# Substitutions in a nanobody against ribosome-binding factor A

The target is ribosome-binding factor A from Ezakiella.

Target sequence: MDRRRQERINAEIKKVIAGALRDMKDPNVSSLTSVTEVSITNDLSFCDVKFSILGNNKEKNKIIETLKNAEGYFKTKIAKSISIRQVPELRIMLDDSIEYADHINSILKTLNIKHNDDNPLDEIEDYSNGEKYQNDDDFGRE

Starting nanobody, numbered sequentially along the chain: QVQLVESGGGLVQAEGSLRLSCLVSGDVDMDALMGWYRQAPGKQREFVARIITERYIKYADSVRGRFTISKDNSKKTLYLQMGSLQPEDTAVYYCRLKTYRDYWGQGTQVTVSS

Predicted starting complex, target first:
């Protein structure tokens, strides 16, 4: 697949996912979340989808797990909206730019806002195991 | 509340055919990601077939050409037509529907005798 077609597909998927986000019933997800980057592989097997989420790290982790659980919903929207040879597996991830995170933290500290205890990263835990479904095997990569 | 109920399993001779049905109840869009999985005794559950829309169908290699997945949105039913059945196809067959949540049926037994 040439680069121009890949870029058009990326833009179309991004538009579809953005619309699907607005249609979700959970207002915390729809109002706090934006899709920032979409990158499909050349063979259409995988599509990386990055979301920017407003909130502290605990809130971000909850929302990203909700989005991962909604993969089927996003794939259905893609299948109904875009004519492509196959619907890719979605690799849903948080857009956690260090520059944005550092900038926001600096602004909050400058304003002397008691939002959180600084950033003790040892407080951030990913407990997402046990809730995941069989991603590759279940979505018929074949 | 979404529920999936499989039916159509049973005992069949090798080279025979069966048609499995999965009735979907509750408020759900039938244009969802749906599929069939199976689990033989002592084995992990394995993918059989899935459908997103009628343009996007996939099969496991072991059933390609013998099984056909389809759905009828007006009847809220997913189907699996199984032909040329072999003893290796003996398993509990599960219907799956995935949207915001992951829904599974309780399964229907298919037994293929020699």
């Amino acid at each position: 697949m040439d680069r121009r077609r890949q870029e058009r597909i990326n833009a179309e998927i991004k538009k579809v996912i953005a619309g699907a986000l607005r249609d979700m019933k959970d207002p915390n997800v729809s109002s706090l979340t934006s899709v920032t980057e979409v990158s499909i592989t050349n063979d259409l097997s995988f599509c990386d989808v990055k979301f920017s989420i407003l909130g502290n790290n605990k809130e971000k982790n909850k929302i990203i797990e909700t989005l991962k659980n909604a993969e089927g919903y996003f794939k259905t929207k893609i299948a109904k909206s875009i004519s492509i040879r196959q619907v890719p597996e979605l690799r849903i991830m948080l857009d956690d730019s260090i520059e944005y995170a550092d900038h926001i933290n600096s602004i909050l500290k400058t304003l002397n806002i008691k939002h959180n205890d600084d950033n003790p990263l040892d407080e951030i835990e990913d407990y997402s195991n046990g809730e995941k479904y069989q991603n590759d095997d279940d979505f018929g990569r074949e | 509340q979404v529920q999936l109920v499989e039916s159509g399993g049973g005992l069949v001779q090798a080279e025979g055919s069966l048609r499995l049905s999965c009735l979907v109840s509750g408020d759900v869009d039938m244009d969802a990601l749906m599929g069939w999985y199976r689990q033989a005794p002592g084995k992990q559950r394995e993918f059989v077939a899935r459908i997103i829309t009628e343009r996007y169908i996939k099969y496991a290699d072991s059933v390609r050409g013998r099984f056909t997945i389809s759905k009828d949105n007006s009847k809220k039913t997913l189907y699996l037509q199984m032909g040329s059945l072999q003893p290796e196809d003996t398993a509990v067959y599960y219907c799956r529907l995935k949207t915001y949540r992951d829904y599974w049926g309780q399964g229907t037994q298919v037994t293929v005798s020699s």

All structures and binding effects described here come from computation, not from measurement.

## Lys98Ile

The starting nanobody is the first template, the design against which a mutant is judged. Its Lys98, in CDR3, rests against the target's Gly72 and Phe139. It would seem from the prediction that Lys98Ile leaves affinity far lower.

No reliable binding arrangement emerges. A branched, purely nonpolar side chain may suit this spot poorly.

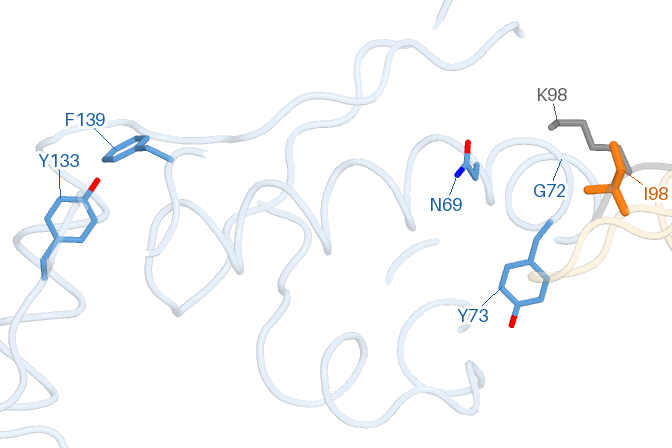
Lys98Ile near target Gly72 and Phe139, with the old side chain gray, the new one orange and target residues blue. These views use one predicted model apiece and draw its polar contacts as dashes; the text counts only contacts that most of the models share.

## Tyr56Asn

In CDR2, Tyr56 lies against the target's Ala79, Gln86 and Val87 and hydrogen-bonds to the backbone of Ile82 and Ile84. In predicted binding, Tyr56Asn makes the nanobody far inferior to the template.

The mutant cannot be placed with confidence. Asparagine can form hydrogen bonds but probably cannot replace the ring's broad packing surface.

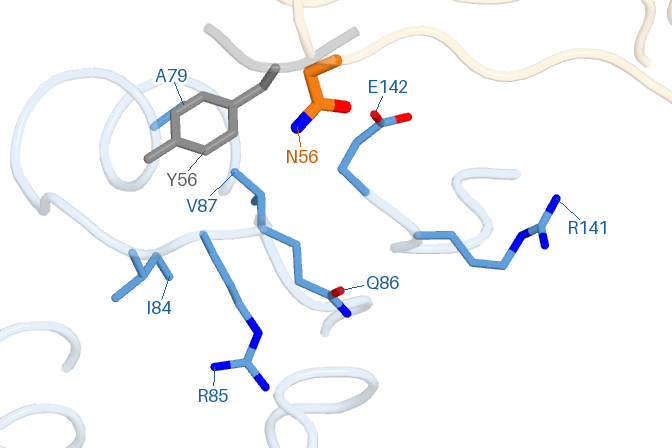
Tyr56Asn beside target Ala79, Ile84, Gln86 and Val87.

## Tyr100Lys

Tyr100, in CDR3, touches the target's Met24 and Tyr73. The prediction is that Tyr100Lys greatly weakens binding.

The model settles on no convincing complex. Methionine and tyrosine offer a largely hydrophobic surface, where a charged amine is likely to be unwelcome.

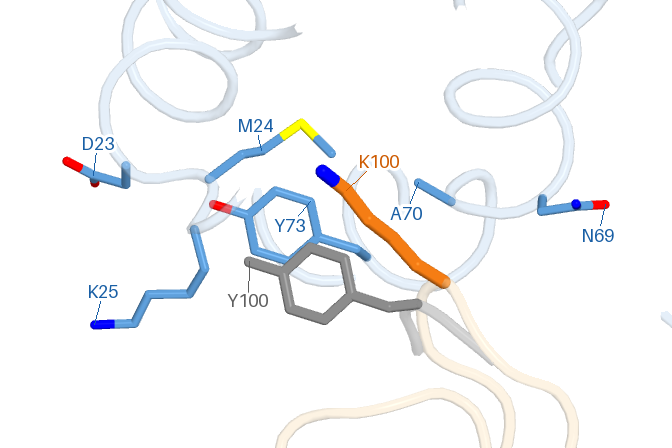
Tyr100Lys near target Met24 and Tyr73, with the mutant laid onto the template's pose.

## Lys58Phe

Lys58 of CDR2 leans against Arg141 near the target's C-terminus. If the nanobody carries Lys58Phe, it is expected to bind much less strongly.

Its position on the target becomes uncertain. The original contact does little to explain this, though a rigid ring may be a poor substitute for a flexible, charged chain.

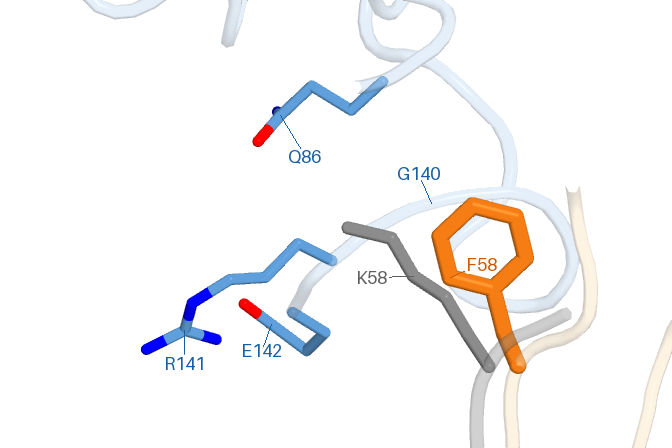
Lys58Phe with target Gln86, Arg141 and Glu142.

## Arg96Asn

Arg96, in CDR3, presses against the target's Asp138 and forms a salt bridge with it. Modelled binding after Arg96Asn is much worse than the template's.

No dependable pose is found. Asparagine is shorter and neutral, so lost reach and charge are plausible causes.

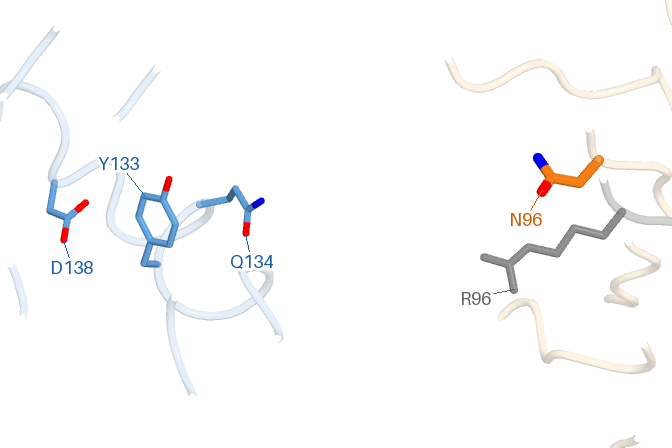
Arg96Asn near target Tyr133, Gln134 and Asp138.

## Arg55Asn

Arg55, in CDR2, hydrogen-bonds to Ser83 in a loop of the target. The Arg55Asn mutant's predicted affinity falls sharply.

Again the complex is poorly defined. One hydrogen bond hardly accounts for so large an effect, and the cause remains unclear.

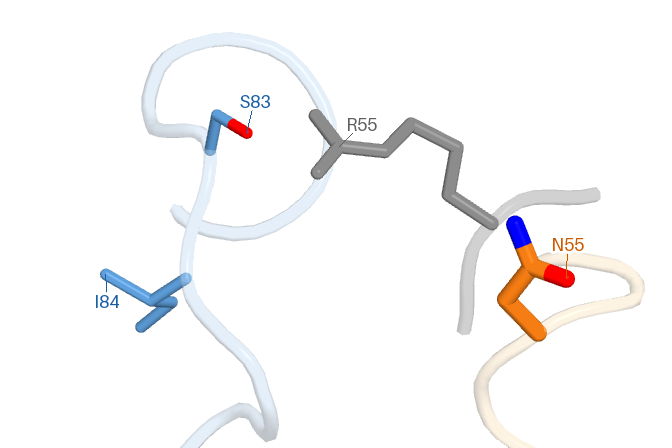
Arg55Asn beside target Ser83 and Ile84.

## Tyr56Trp

This substitution enlarges the binder's ring that covers target Ala79, Gln86 and Val87, and removes the hydroxyl available to the loop backbone. The calculation suggests that Tyr56Trp leaves affinity far lower.

The mutant has no credible placement. With asparagine also disfavored, the site appears to call for a ring of limited size, which tryptophan exceeds.

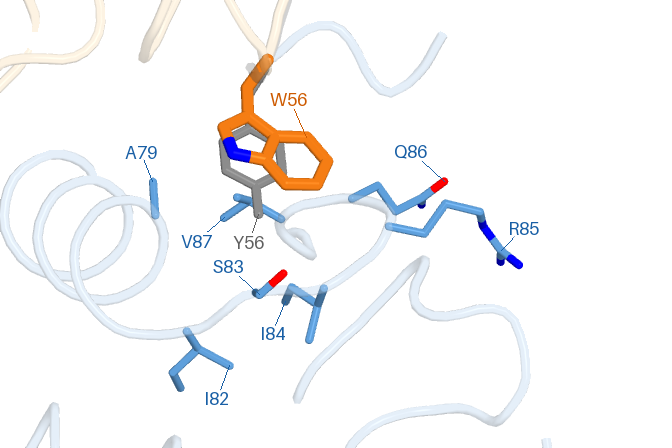
Tyr56Trp among target Ala79, Ile84, Gln86 and Val87, with the mutant laid onto the template's pose.

## Tyr100Val

Here valine replaces the CDR3 tyrosine that meets target Met24 and Tyr73. In modelled binding, Tyr100Val makes the nanobody superior to the template, and the mutant takes over that role.

Val100 packs against Tyr73 alone. Elsewhere, the binder's Lys58 gains a salt bridge to Glu89, while the hydrogen bonds from Arg55 to Ser83 and from Tyr56 to the Ile82 backbone disappear. A compact hydrophobic group, unlike lysine, may suit this surface while letting the nanobody settle differently.

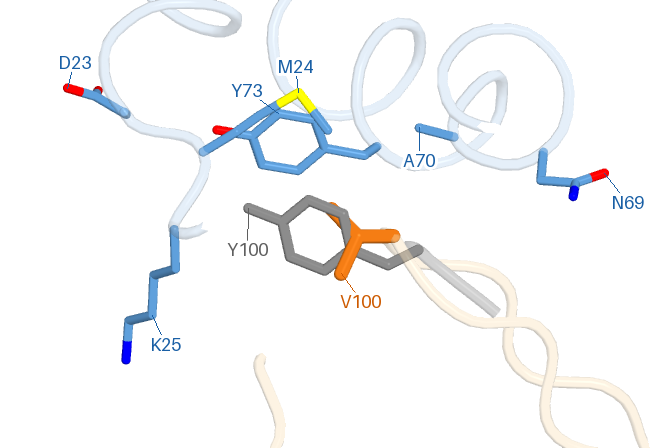
Tyr100Val near target Met24 and Tyr73.

## Lys98Asn

In the Val100 template, Lys98 touches target Gly72 and forms a salt bridge with Glu71. Lys98Asn is predicted to strengthen binding, and it is carried forward.

Asn98 gives up the salt bridge but stays against Gly72 and hydrogen-bonds to the backbone of Asn69 and Gly72. The binder's Thr53 now touches Lys80, and Val100 reaches Met24. Glycine leaves the helix backbone accessible, and a short amide can presumably exploit this as isoleucine cannot.

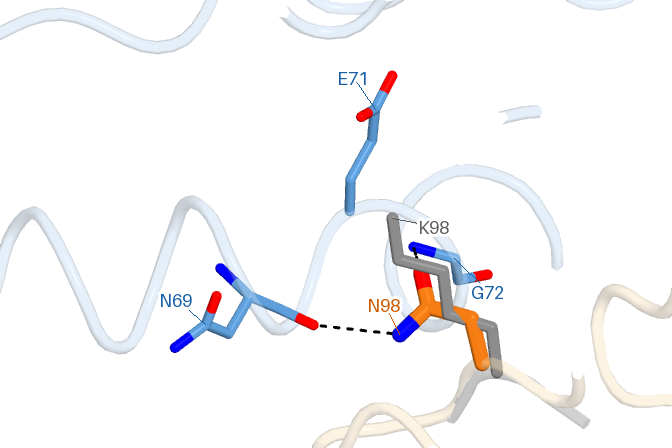
Lys98Asn beside target Asn69, Glu71 and Gly72.

## Ile52Thr

Ile52, in CDR2, nestles against the target's Lys75, Thr76 and Val87. With Ile52Thr, the nanobody is expected to bind much less strongly.

No trustworthy complex results. Threonine keeps the branched shape but is smaller and more polar, which probably spoils the packing between the target's helix and loop.

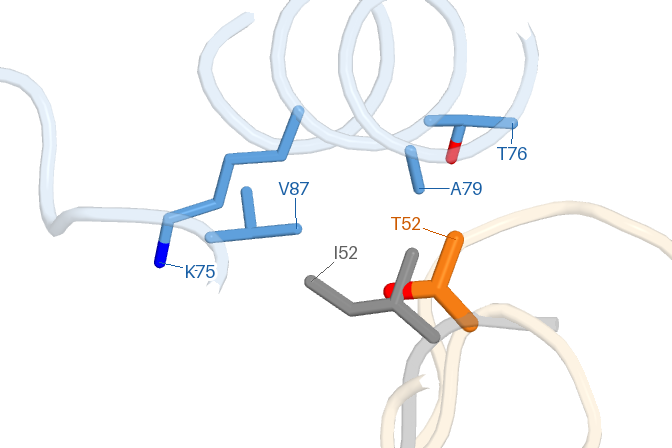
Ile52Thr among target Lys75, Thr76, Ala79 and Val87.

## Asp31Ser

Asp31, in CDR1, lies against the target's Lys80 and pairs with its charge. Computed binding after Asp31Ser is on par with that of the template, which is retained.

Ser31 hydrogen-bonds to Lys80, while the binder's Thr53 loses touch with that lysine. A neutral polar partner appears sufficient here.

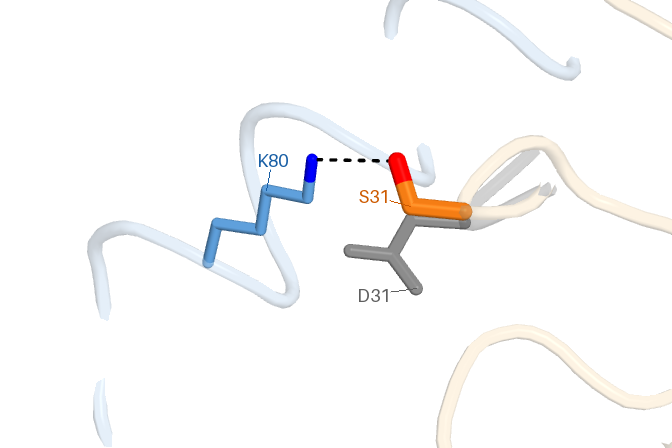
Asp31Ser beside target Lys80.

## Ile52Leu

Leucine, an isomer, now replaces the binder's isoleucine that contacts target Lys75, Thr76 and Val87. The Ile52Leu mutant's predicted affinity decreases greatly.

Leu52 keeps those partners and adds Ala79, but the binder's Thr53 parts from Lys80 and Val100 from Met24. Moving the branch point may shift the nanobody enough to loosen distant contacts. Taken with threonine, this suggests that both shape and hydrophobic bulk matter.

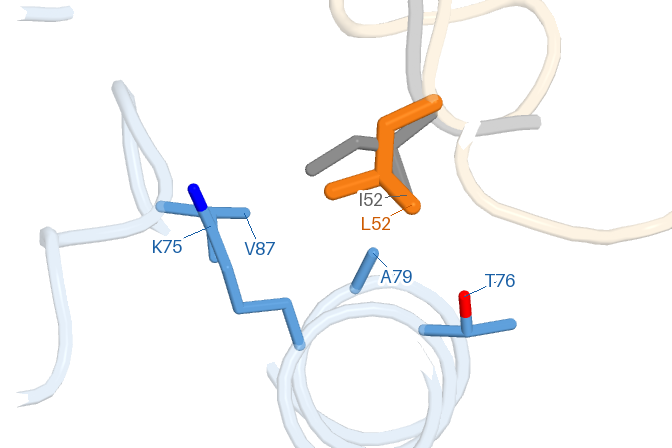
Ile52Leu among target Lys75, Thr76, Ala79 and Val87.

## Asp102Asn

Asp102, in CDR3, has no consistent contact with the target. Asp102Asn would seem, by prediction, to leave affinity higher, and this mutant becomes the template.

Asn102 only grazes the target's Asn69, too little to explain the gain. Removing a negative charge may help against a target that is acidic overall, but this is conjecture.

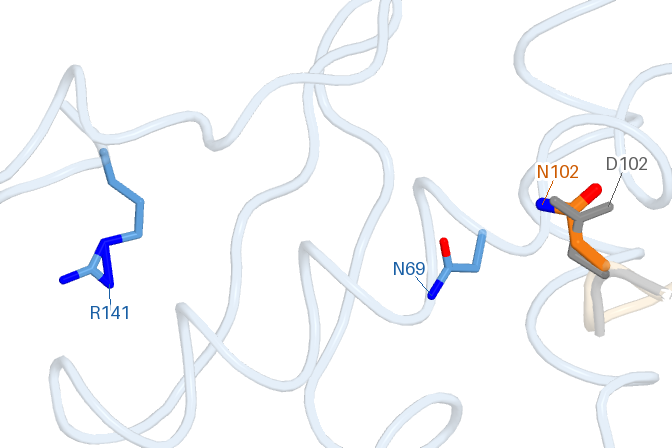
Asp102Asn with target Asn69 and Arg141.

## Asp29Glu

Asp29, in CDR1, forms a salt bridge with the target's Lys80. In predicted binding, Asp29Glu leaves the nanobody level with the template and is not adopted.

The longer Glu29 finds no steady partner, and the binder's Ile52 loses contact with Lys75. Meanwhile its Phe47 and Arg50 meet the target's terminal Glu142, Arg50 through a salt bridge. These changes may offset one another, or the original bridge may contribute little.

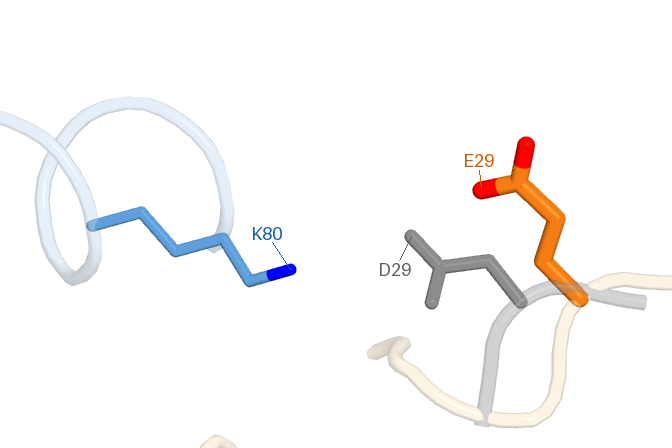
Asp29Glu near target Lys80.

## Tyr56Phe

The template's Tyr56 still covers target Ala79, Gln86 and Val87 and hydrogen-bonds to the Ile84 backbone. The model indicates that Tyr56Phe leaves binding essentially as it is, so tyrosine stays.

Phe56 preserves the packing without the hydrogen bond. Set beside the earlier asparagine and tryptophan mutants, this points to the six-membered ring as the feature that matters.

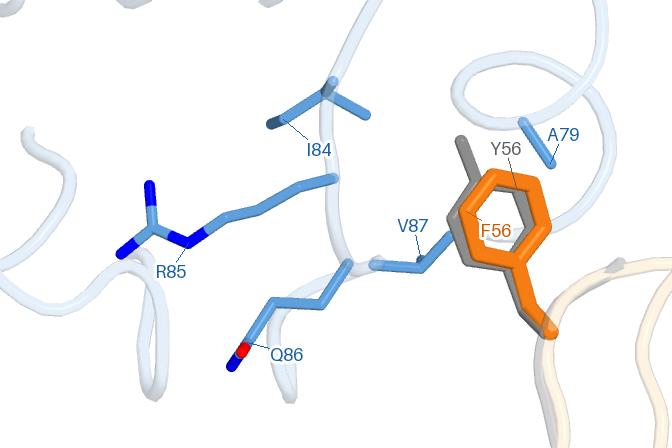
Tyr56Phe near target Ala79, Ile84, Gln86 and Val87, with the template laid onto the mutant's pose.

## Leu33Glu

Leu33, in CDR1, sits against the target's Gly72, and its backbone hydrogen-bonds to Thr76. Given Leu33Glu, the nanobody is expected to bind less strongly, and the template stands.

Glu33 trades both contacts for packing and a salt bridge with Lys75. The binder also loses the contacts of Ile52 with Thr76 and Val100 with Met24, and the hydrogen bond from Asn98 to the Asn69 backbone. The new charge pair probably comes at the cost of a close fit along the helix.

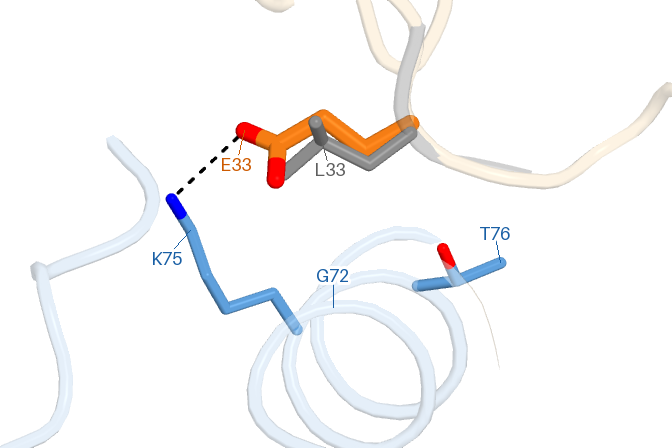
Leu33Glu beside target Gly72, Lys75 and Thr76.

## The resulting design

The best design combines Tyr100Val, Lys98Asn and Asp102Asn, all in CDR3. Its interface is modelled with confidence, and its predicted binding is far better than that of the starting nanobody.

Final sequence: QVQLVESGGGLVQAEGSLRLSCLVSGDVDMDALMGWYRQAPGKQREFVARIITERYIKYADSVRGRFTISKDNSKKTLYLQMGSLQPEDTAVYYCRLNTVRNYWGQGTQVTVSS

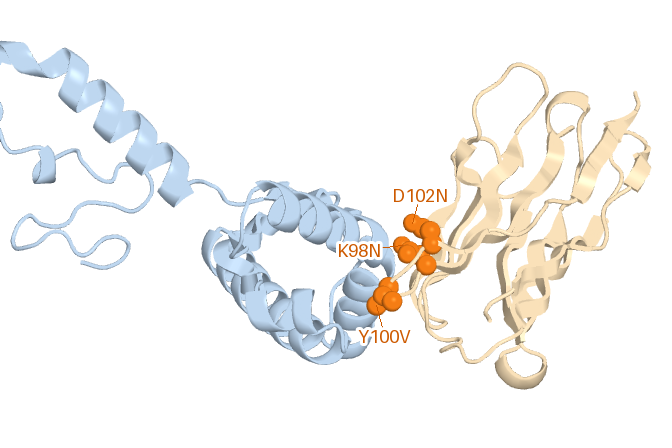
The whole final complex, with the target pale blue, the binder pale orange and the side chains that differ from the start as orange spheres.

## What this target wants from a binder

The predictions favor a close fit along the target's helical surface from Asn69 to Lys80 and the loop that follows. In CDR3, they favor asparagine at 98 for the backbone of target Asn69 and Gly72, a compact hydrophobic residue at 100 for Met24 and Tyr73, and asparagine over aspartate at 102. The binder's Thr99 adds a backbone hydrogen bond with Tyr73.

The other main packing positions are Leu33 against target Gly72, Ile52 against Lys75, Thr76 and Val87, and tyrosine or phenylalanine at 56 against Ala79, Gln86 and Val87. The binder's Lys58 pairs with Glu89, while Asp29 and Asp31 pair with Lys80, although each of these aspartates tolerates the single substitution tried.

The models disfavor charge at binder positions 33 and 100, isoleucine at 98, threonine or leucine at 52, and asparagine or tryptophan at 56. They also argue for keeping Arg55, Lys58 and Arg96, though these were tested only in the starting design. An added salt bridge or extra contact is not predicted to pay when it disturbs the fit elsewhere.